Engineer: The target is an arsenate reductase, or possibly one domain of it, from an unclassified Candidatus Omnitrophota bacterium: MEKITIYQKPTCTTCKEVYQILKETNTDFDAVDYFTDPIPKAKLRELIQKLGLPVEELIRKKDQLFGDLRLGEKKLTEGQWLDLLAIYPDLLVRPIVEKGDKAIVARPARKIREFLMPAVSTEIPESGATHNLPAGQAGAQSATDGLIVDR

The starting design is a 94-residue minibinder: DEEIIEEALEVLYEILSEGEKKEDKKRLRKLLKRLRRRFGVKFDFDVDDEDEESLFRAILFAYRFIGYYYFRSGNEEKFSKVKSLFDSKVRRRR

In silico complex, binder last:
Amino acid sequence: MEKITIYQKPTCTTCKEVYQILKETNTDFDAVDYFTDPIPKAKLRELIQKLGLPVEELIRKKDQLFGDLRLGEKKLTEGQWLDLLAIYPDLLVRPIVEKGDKAIVARPARKIREFLMPAVSTEIPESGATHNLPAGQAGAQSATDGLIVDR
Amino acid sequence: DEEIIEEALEVLYEILSEGEKKEDKKRLRKLLKRLRRRFGVKFDFDVDDEDEESLFRAILFAYRFIGYYYFRSGNEEKFSKVKSLFDSKVRRRR
């Protein structure tokens, strides 16, 4: 059985919703509060590969720290982005749910329901159905979850 | 003011290099309160709470703030020191 892990900030509304869905569906999962248990750089690199997204898509650009560090004015390497994400968890999109060799940004929370469903075919569709469907919602508001904390 | 940030980095380095002692908790709390007064930062934890989880949150906050200062000021050398210390000392799950 594939291990399921949610990487979350517990006070985040979307994270709470996904957590509740995992509980309601009797899903066996581990929850990581990555604000108090930082994700190592190597694990972040692994998550990026499973997500199939460039690291820049994992940055919460509406977060105040993004502006304070003037990150929009900088050309950072993937390694430099990962260093920042490992130290500054508020910059990372949340929640991220990992299942086996795949992951999603579960935003909106209901996306987790399809992600949890067993594959119907043995062929692995790489067409990126999970990659494309939520991208439109990664707009200014959903990326900021800052409504919940420190604003 | 670079002086208080440099002192903060040295205090954190000592705390993490020599293990966490009771006196280190008091030094860290004093440091955090000075940073709050000097820079107007806000804490999402009780700085006076003495349990281990609050101490670890305080250490994380201090590292993140010191790193923020050096990164924003363009001090790549000092930011690299913060990153290295964070990678080697601050992670609990590695």
């Amino acid at each position: 059985m594939e291990k399921i892990t949610i990487y979350q900030k517990p006070t985040c509304t979307t994270c709470k919703e996904v957590y509740q869905i995992l509980k309601e569906t009797n899903t066996d999962f581990d929850a990581v509060d990555y604000f108090t248990d930082p994700i190592p750089k190597a694990k972040l690199r692994e998550l990026i590969q499973k997500l199939g997204l460039p690291v820049e898509e994992l940055i919460r650009k509406k977060d105040q720290l993004f502006g304070d560090l003037r990150l929009g004015e900088k050309k950072l390497t993937e390694g430099q982005w990962l260093d920042l994400l490992a130290i500054y968890p508020d910059l990372l999109v949340r929640p991220i749910v990992e299942k086996g060799d795949k992951a999603i940004v579960a935003r909106p929370a209901r996306k987790i329901r399809e992600f949890l469903m067993p594959a119907v075919s043995t062929e692995i569709p790489e067409s990126g159905a999970t990659h494309n469907l939520p991208a439109g919602q990664a707009g200014a508001q959903s990326a900021t979850d800052g409504l919940i904390v420190d604003r | 003011d670079e002086e208080i940030i440099e002192e903060a980095l040295e205090v954190l380095y000592e705390i993490l290099s020599e293990g966490e002692k009771k006196e280190d908790k008091k030094r860290l709390r004093k440091l955090l309160k000075r940073l709050r007064r000097r820079f107007g930062v806000k804490f999402d934890f009780d700085v006076d709470d003495e349990d281990e989880e609050s101490l670890f949150r305080a250490i994380l906050f201090a590292y993140r703030f010191i790193g923020y200062y050096y990164f924003r000021s363009g001090n790549e050398e000092k930011f690299s020191k913060v990153k290295s210390l964070f990678d080697s000392k601050v992670r609990r799950r590695r």

Where do they meet?

Analyst: The target offers a loop running from Y34 to P40 and a neighbouring, largely helical surface that includes L65, L69, L71, L84, I87, Y88 and P89. Acidic D37, D68 and D83 border these mostly nonpolar groups. The binder faces them with its third and fourth helices. All structures and outcomes here are computed, not measured.

Engineer: The starting design is our first baseline. Its R64, in helix 3, hydrogen-bonds to the backbone of target F35 and I87 and lies against I87, Y88 and P89, while its own backbone bonds to Y88. Is R64->Q favourable for binding?

Analyst: No, it is predicted to be strongly unfavourable, and no reliable complex emerges. Glutamine is shorter and uncharged, so it probably cannot reach and hold the same backbone carbonyls.

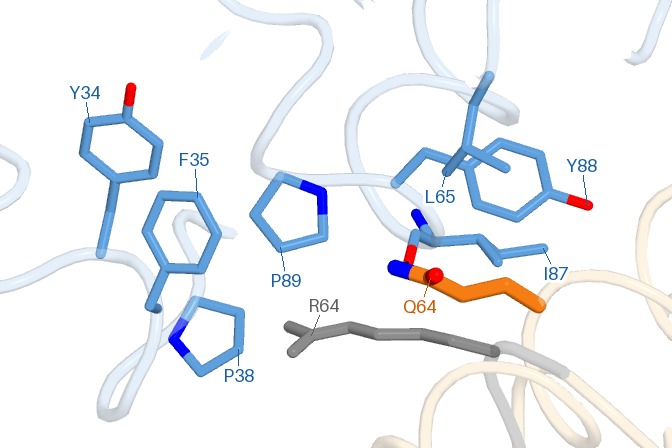
R64->Q near target F35, I87, Y88 and P89, with the old side chain gray, the new one orange and target residues blue. Each close-up shows one of several predicted models, with close polar atoms joined by dashes; the text goes by what most predictions agree on, which may be fewer bonds.

Engineer: Take R64->Q/S88->R/R94->Q. Binder S88, in helix 4, and R94, at the tail, have no consistent target contact. Is binding increased, decreased or unchanged?

Analyst: Greatly decreased in the prediction, again without a dependable pose. Losing R64 could explain that alone, and the other replacements do not rescue it.

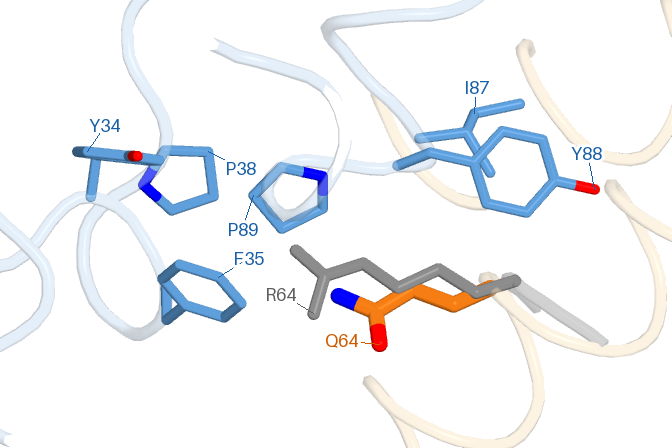
R64->Q beside target F35, P38, I87 and Y88.

Engineer: Binder F71, in helix 3, rests against target L69, L71, K74 and L84. Would you rate F71->I positive, negative or null for affinity?

Analyst: Strongly negative, the predictions say, with no trustworthy placement. Isoleucine is still hydrophobic, but it probably lacks the reach and breadth to cover that leucine cluster.

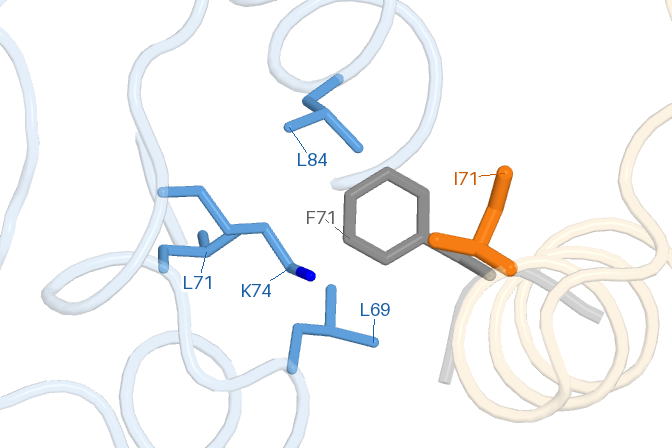
F71->I laid onto the earlier design's pose, with target L69, L71, K74 and L84.

Engineer: Binder F79, in helix 4, only grazes target L84, I87 and Y88. Would F79->H strengthen binding?

Analyst: No, it is expected to weaken sharply, and the docking becomes uncertain. A smaller, polar ring may suit these nonpolar surroundings poorly, however light the original contact.

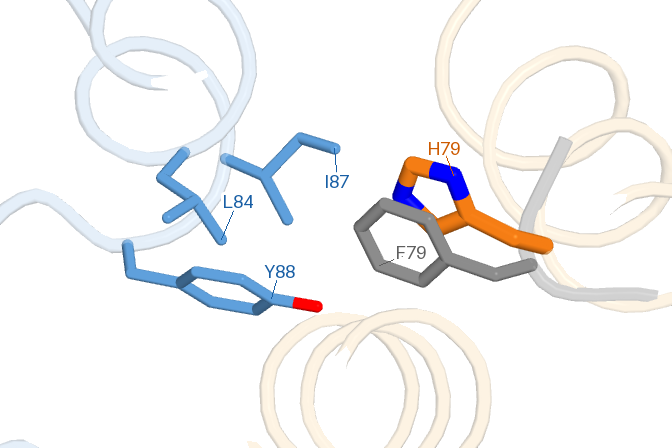
F79->H near target L84, I87 and Y88.

Engineer: Is E53->I/F79->L/R91->Y favourable? Besides F79, it changes binder E53, in helix 3 with no regular target contact, and R91, in helix 4, which brushes target P40.

Analyst: No, it is computed to be very unfavourable and gives no convincing complex. Losing the ring at 79 is a plausible cause, but the replacements cannot be separated.

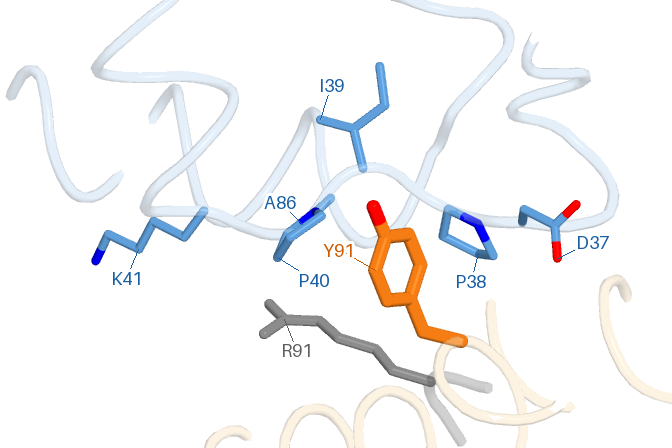
R91->Y near target D37, P38, P40 and K41.

Engineer: F79->Y keeps the ring that skims target L84, I87 and Y88. How would you classify its effect on binding?

Analyst: As a large predicted decrease, with the pose unresolved. The added hydroxyl may be crowded or lack a partner, so an aromatic ring alone seems insufficient.

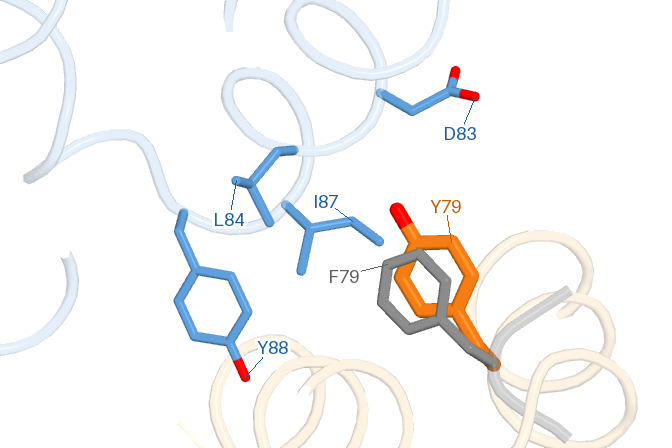
F79->Y near target D83, L84, I87 and Y88.

Engineer: Binder F86, in helix 4, sits on target P38, A86 and I87. Is F86->L positive, negative or null?

Analyst: Most likely strongly negative for predicted affinity. No pose is reliable enough to inspect, but leucine may be too small to bridge the target's proline loop and the helix carrying I87.

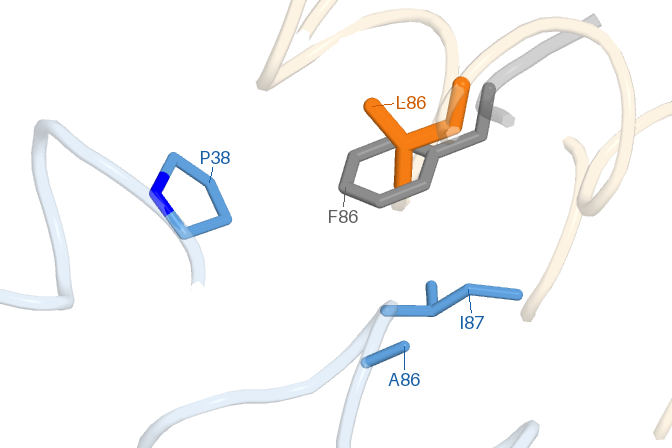
F86->L beside target P38, A86 and I87.

Engineer: Would E20->L/G67->A/E76->M give stronger binding? Binder G67, in helix 3, just reaches target Y88. Neither E20, in a loop, nor E76, in helix 4, has a lasting target contact.

Analyst: Yes, binding is predicted to strengthen, and this becomes the baseline. A67 lightly touches target I87 and Y88, while L20 and M76 make no regular contact. Binder F79 settles onto target I87, and F86 loses target A86. Alanine may steady the helix better than glycine, but no single replacement can take the credit.

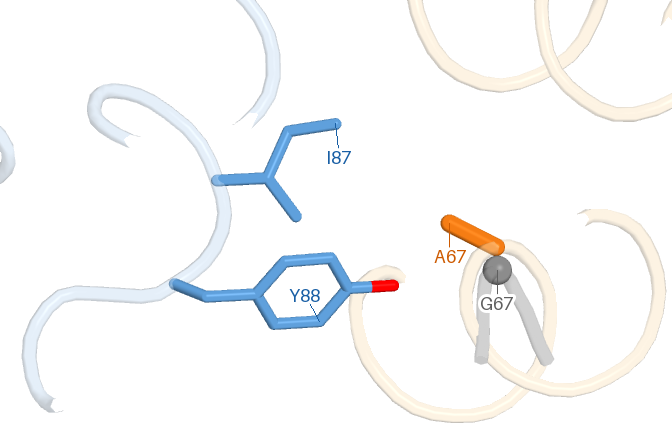
G67->A beside target I87 and Y88.

Engineer: Binder R92, late in helix 4, makes glancing contact with target T36 and D37. Is R92->L favourable?

Analyst: It is predicted to be about neutral, so the baseline stays. Leucine has no consistent contact there, suggesting that the arginine contributes little despite the nearby acid.

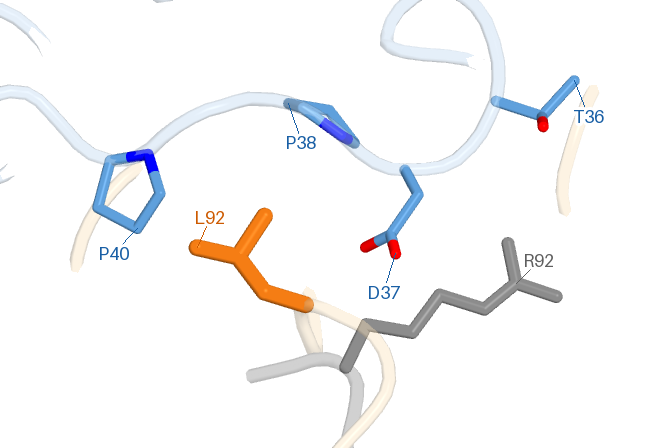
R92->L near target T36, D37, P38 and P40.

Engineer: Binder K21 lies in a loop away from the target. Does K21->T increase binding, decrease it or leave it unchanged?

Analyst: It increases predicted binding and is carried forward. T21 also stays off the target. Binder F79 loses target I87, and binder D87 comes near the like-charged target D83. These contacts do not explain the gain.

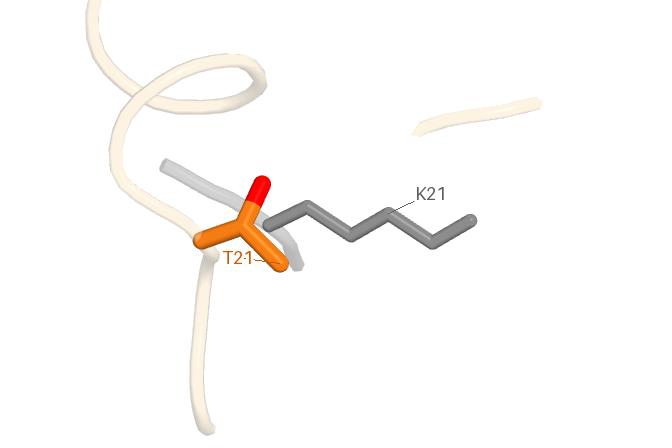
K21->T, with the old binder laid onto the new pose and no target residue close enough to draw.

Engineer: In this baseline, binder E53 grazes target T36. How do you rate E53->L?

Analyst: Strongly negative for modelled affinity. L53 loses that touch, and the binder loosens along the target loop: L60 leaves T36, R64 loses its bond to F35, and F86 leaves P38. Binder Y63 and F79 gain target I87, but binder K83 approaches the like-charged target K41. The damage may come from this rearrangement more than from the glutamate's own contact.

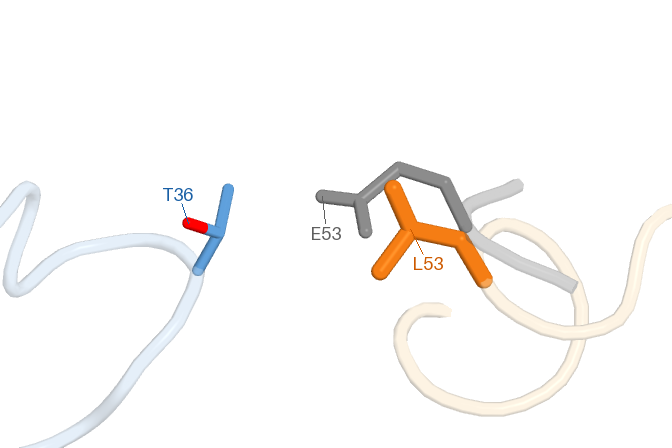
E53->L near target T36.

Engineer: Binder K89, in helix 4, has no stable target contact. Would binding get stronger with K89->F?

Analyst: Yes, it is expected to, and the baseline takes F89. The ring makes no regular target contact, but its neighbour V90 now rests on target P38. The benefit may be indirect, through how the end of the helix sits.

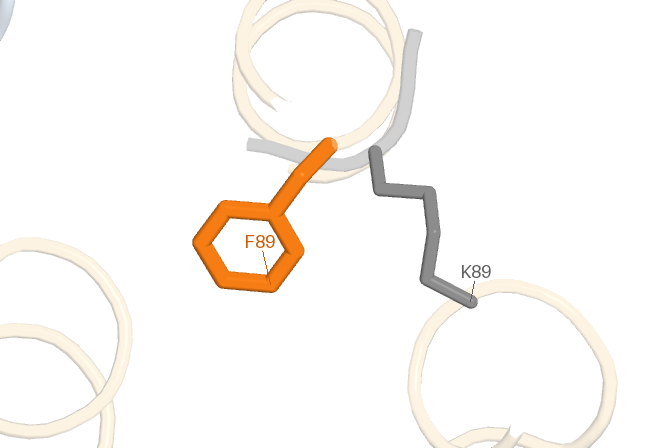
K89->F, with no target residue close enough to draw.

Engineer: Binder R72, in helix 3, lightly touches target D68 and L69. Is R72->M favourable?

Analyst: No, it is predicted to be unfavourable. Methionine does pack against target L69, but binder R57 loses target T36, and binder D87's move away from target D83 does not compensate. A positive charge near target D68 may be worth more than the extra packing.

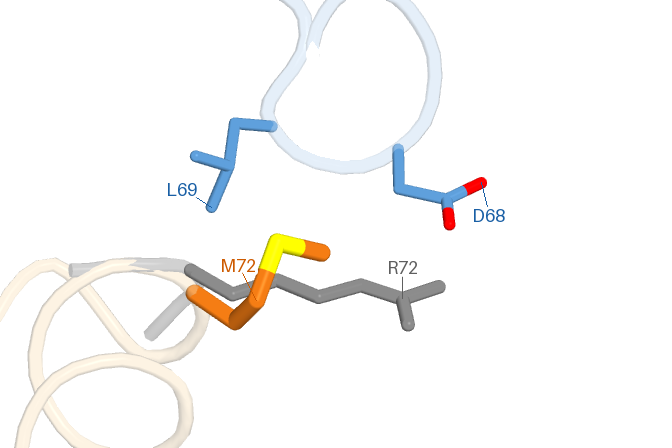
R72->M beside target D68 and L69.

Engineer: Binder F79 now rests on target L84. How would you classify F79->V?

Analyst: Computed binding decreases greatly. Valine falls out of contact, binder R57 leaves target T36, and binder R94 loses a salt bridge to target D37. Together with histidine and tyrosine, this suggests a need for both phenylalanine's size and its nonpolar character.

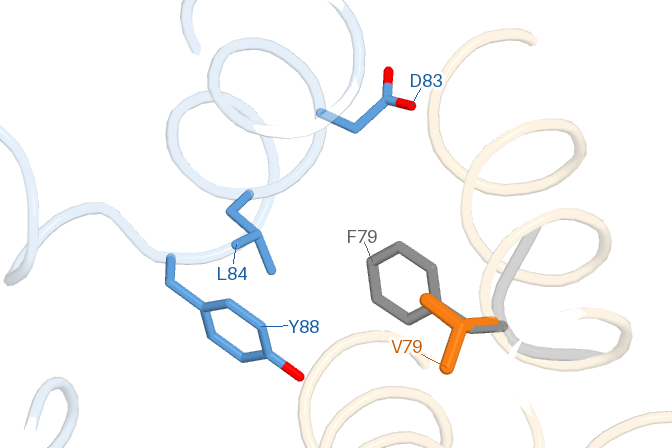
F79->V near target D83, L84 and Y88.

Engineer: With F89 in the baseline, binder E53 has no consistent target contact. Is E53->L positive, negative or null here?

Analyst: Most likely null for predicted affinity, so it is not kept. L53 stays off the target, and binder D87 moves away from target D83. The earlier penalty seems to depend on the surrounding design.

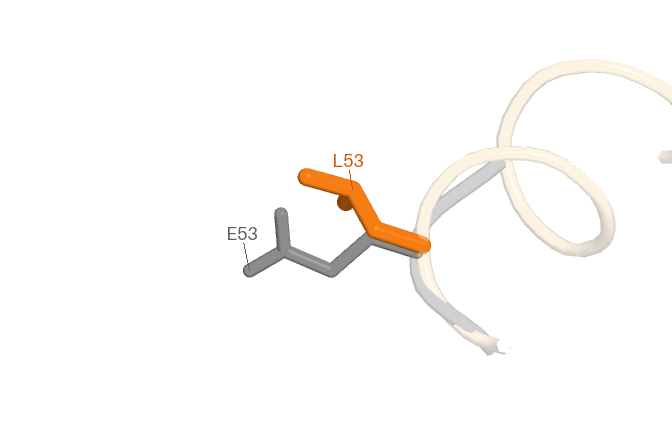
E53->L, with no target residue close enough to draw.

Engineer: Binder K83, in helix 4, packs against target D83 and I87 and forms a salt bridge with that aspartate. Would K83->V strengthen binding?

Analyst: Yes, predicted binding improves, making this the baseline. Valine keeps the packing without the salt bridge. Binder F56 gains target P38, R72 gains L69, and M76 gains Q80, while binder R57 and L60 leave target T36 and R64 loses its bond to F35. A compact side chain may let the helices seat better, and an exposed salt bridge often adds little.

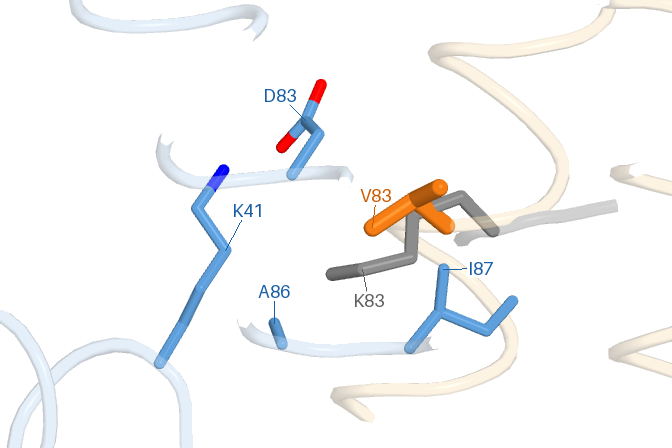
K83->V near target K41, D83, A86 and I87.

Engineer: Is D44->Q/L60->V/F86->I favourable? Binder D44 is in a loop without regular target contact. L60, in helix 3, lies on target P38, and F86 covers P38 and I87.

Analyst: No, it is modelled as very unfavourable. The pose shifts, V60 loses contact, and I86 keeps only target I87. Q44 brushes target D145, binder F79 gains I87, and binder D87 stops packing on K41. Uncovering P38 is a likely cause, consistent with F86->L, though the individual effects are unknown.

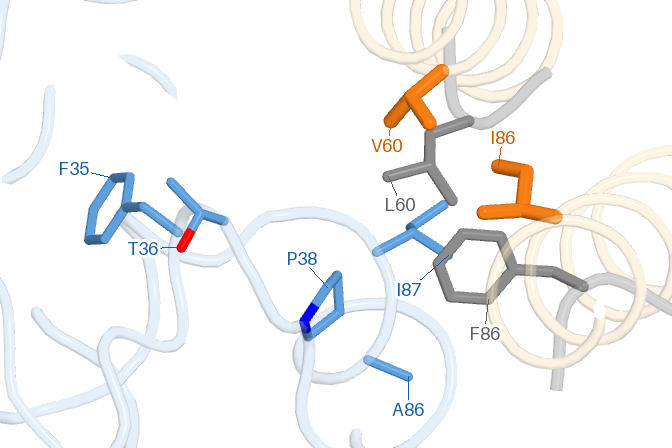
L60->V and F86->I near target F35, T36, P38, A86 and I87.

Engineer: Binder D87, in helix 4, lies against target K41 and hydrogen-bonds to its backbone. Is binding increased, decreased or unchanged by D87->P?

Analyst: Greatly decreased, by prediction. Proline makes no lasting contact, and binder R72, V83 and R91 lose target L69, I87 and P40 respectively. Beyond removing the hydrogen bond, it probably distorts the helix.

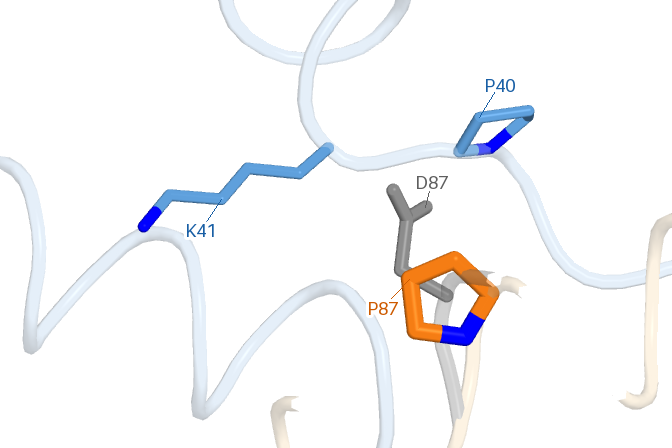
D87->P beside target P40 and K41.

Engineer: Which design is best overall?

Analyst: The one carrying E20->L/K21->T/G67->A/E76->M/K83->V/K89->F, which has a confidently modelled interface and far better predicted binding than the start: DEEIIEEALEVLYEILSEGLTKEDKKRLRKLLKRLRRRFGVKFDFDVDDEDEESLFRAILFAYRFIAYYYFRSGNMEKFSKVVSLFDSFVRRRR

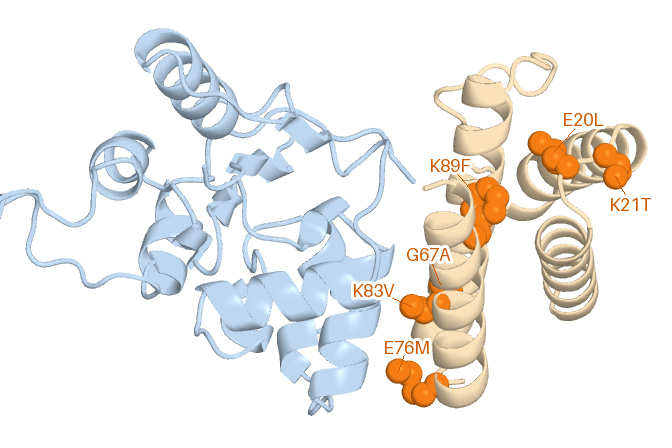
The final complex, with the target pale blue, the binder pale orange and side chains that differ from the start as orange spheres.

Engineer: What does this target want from a binder?

Analyst: The predictions favour broad nonpolar coverage with well-placed polar anchors. On binder helix 3, that means arginine at 64 to reach the backbone of target I87, phenylalanine at 71 for the leucine cluster, and arginine over methionine at 72. Binder Y68 also lies on target L65 and L69, though its contribution is untested.

On helix 4, they favour phenylalanine at 79 against target L84, valine over lysine at 83 against target I87, and phenylalanine at 86 spanning target P38 and I87. Binder F56, L60 and V90 help cover P38, and binder D87 holds the backbone of target K41. Binder T21 and F89 help without touching the target, while L20, A67 and M76 are supported only as a group.

They disfavour shortening R64, replacing the interface phenylalanines even with similar residues, uncovering target P38, and putting proline at 87 in the binder's helix.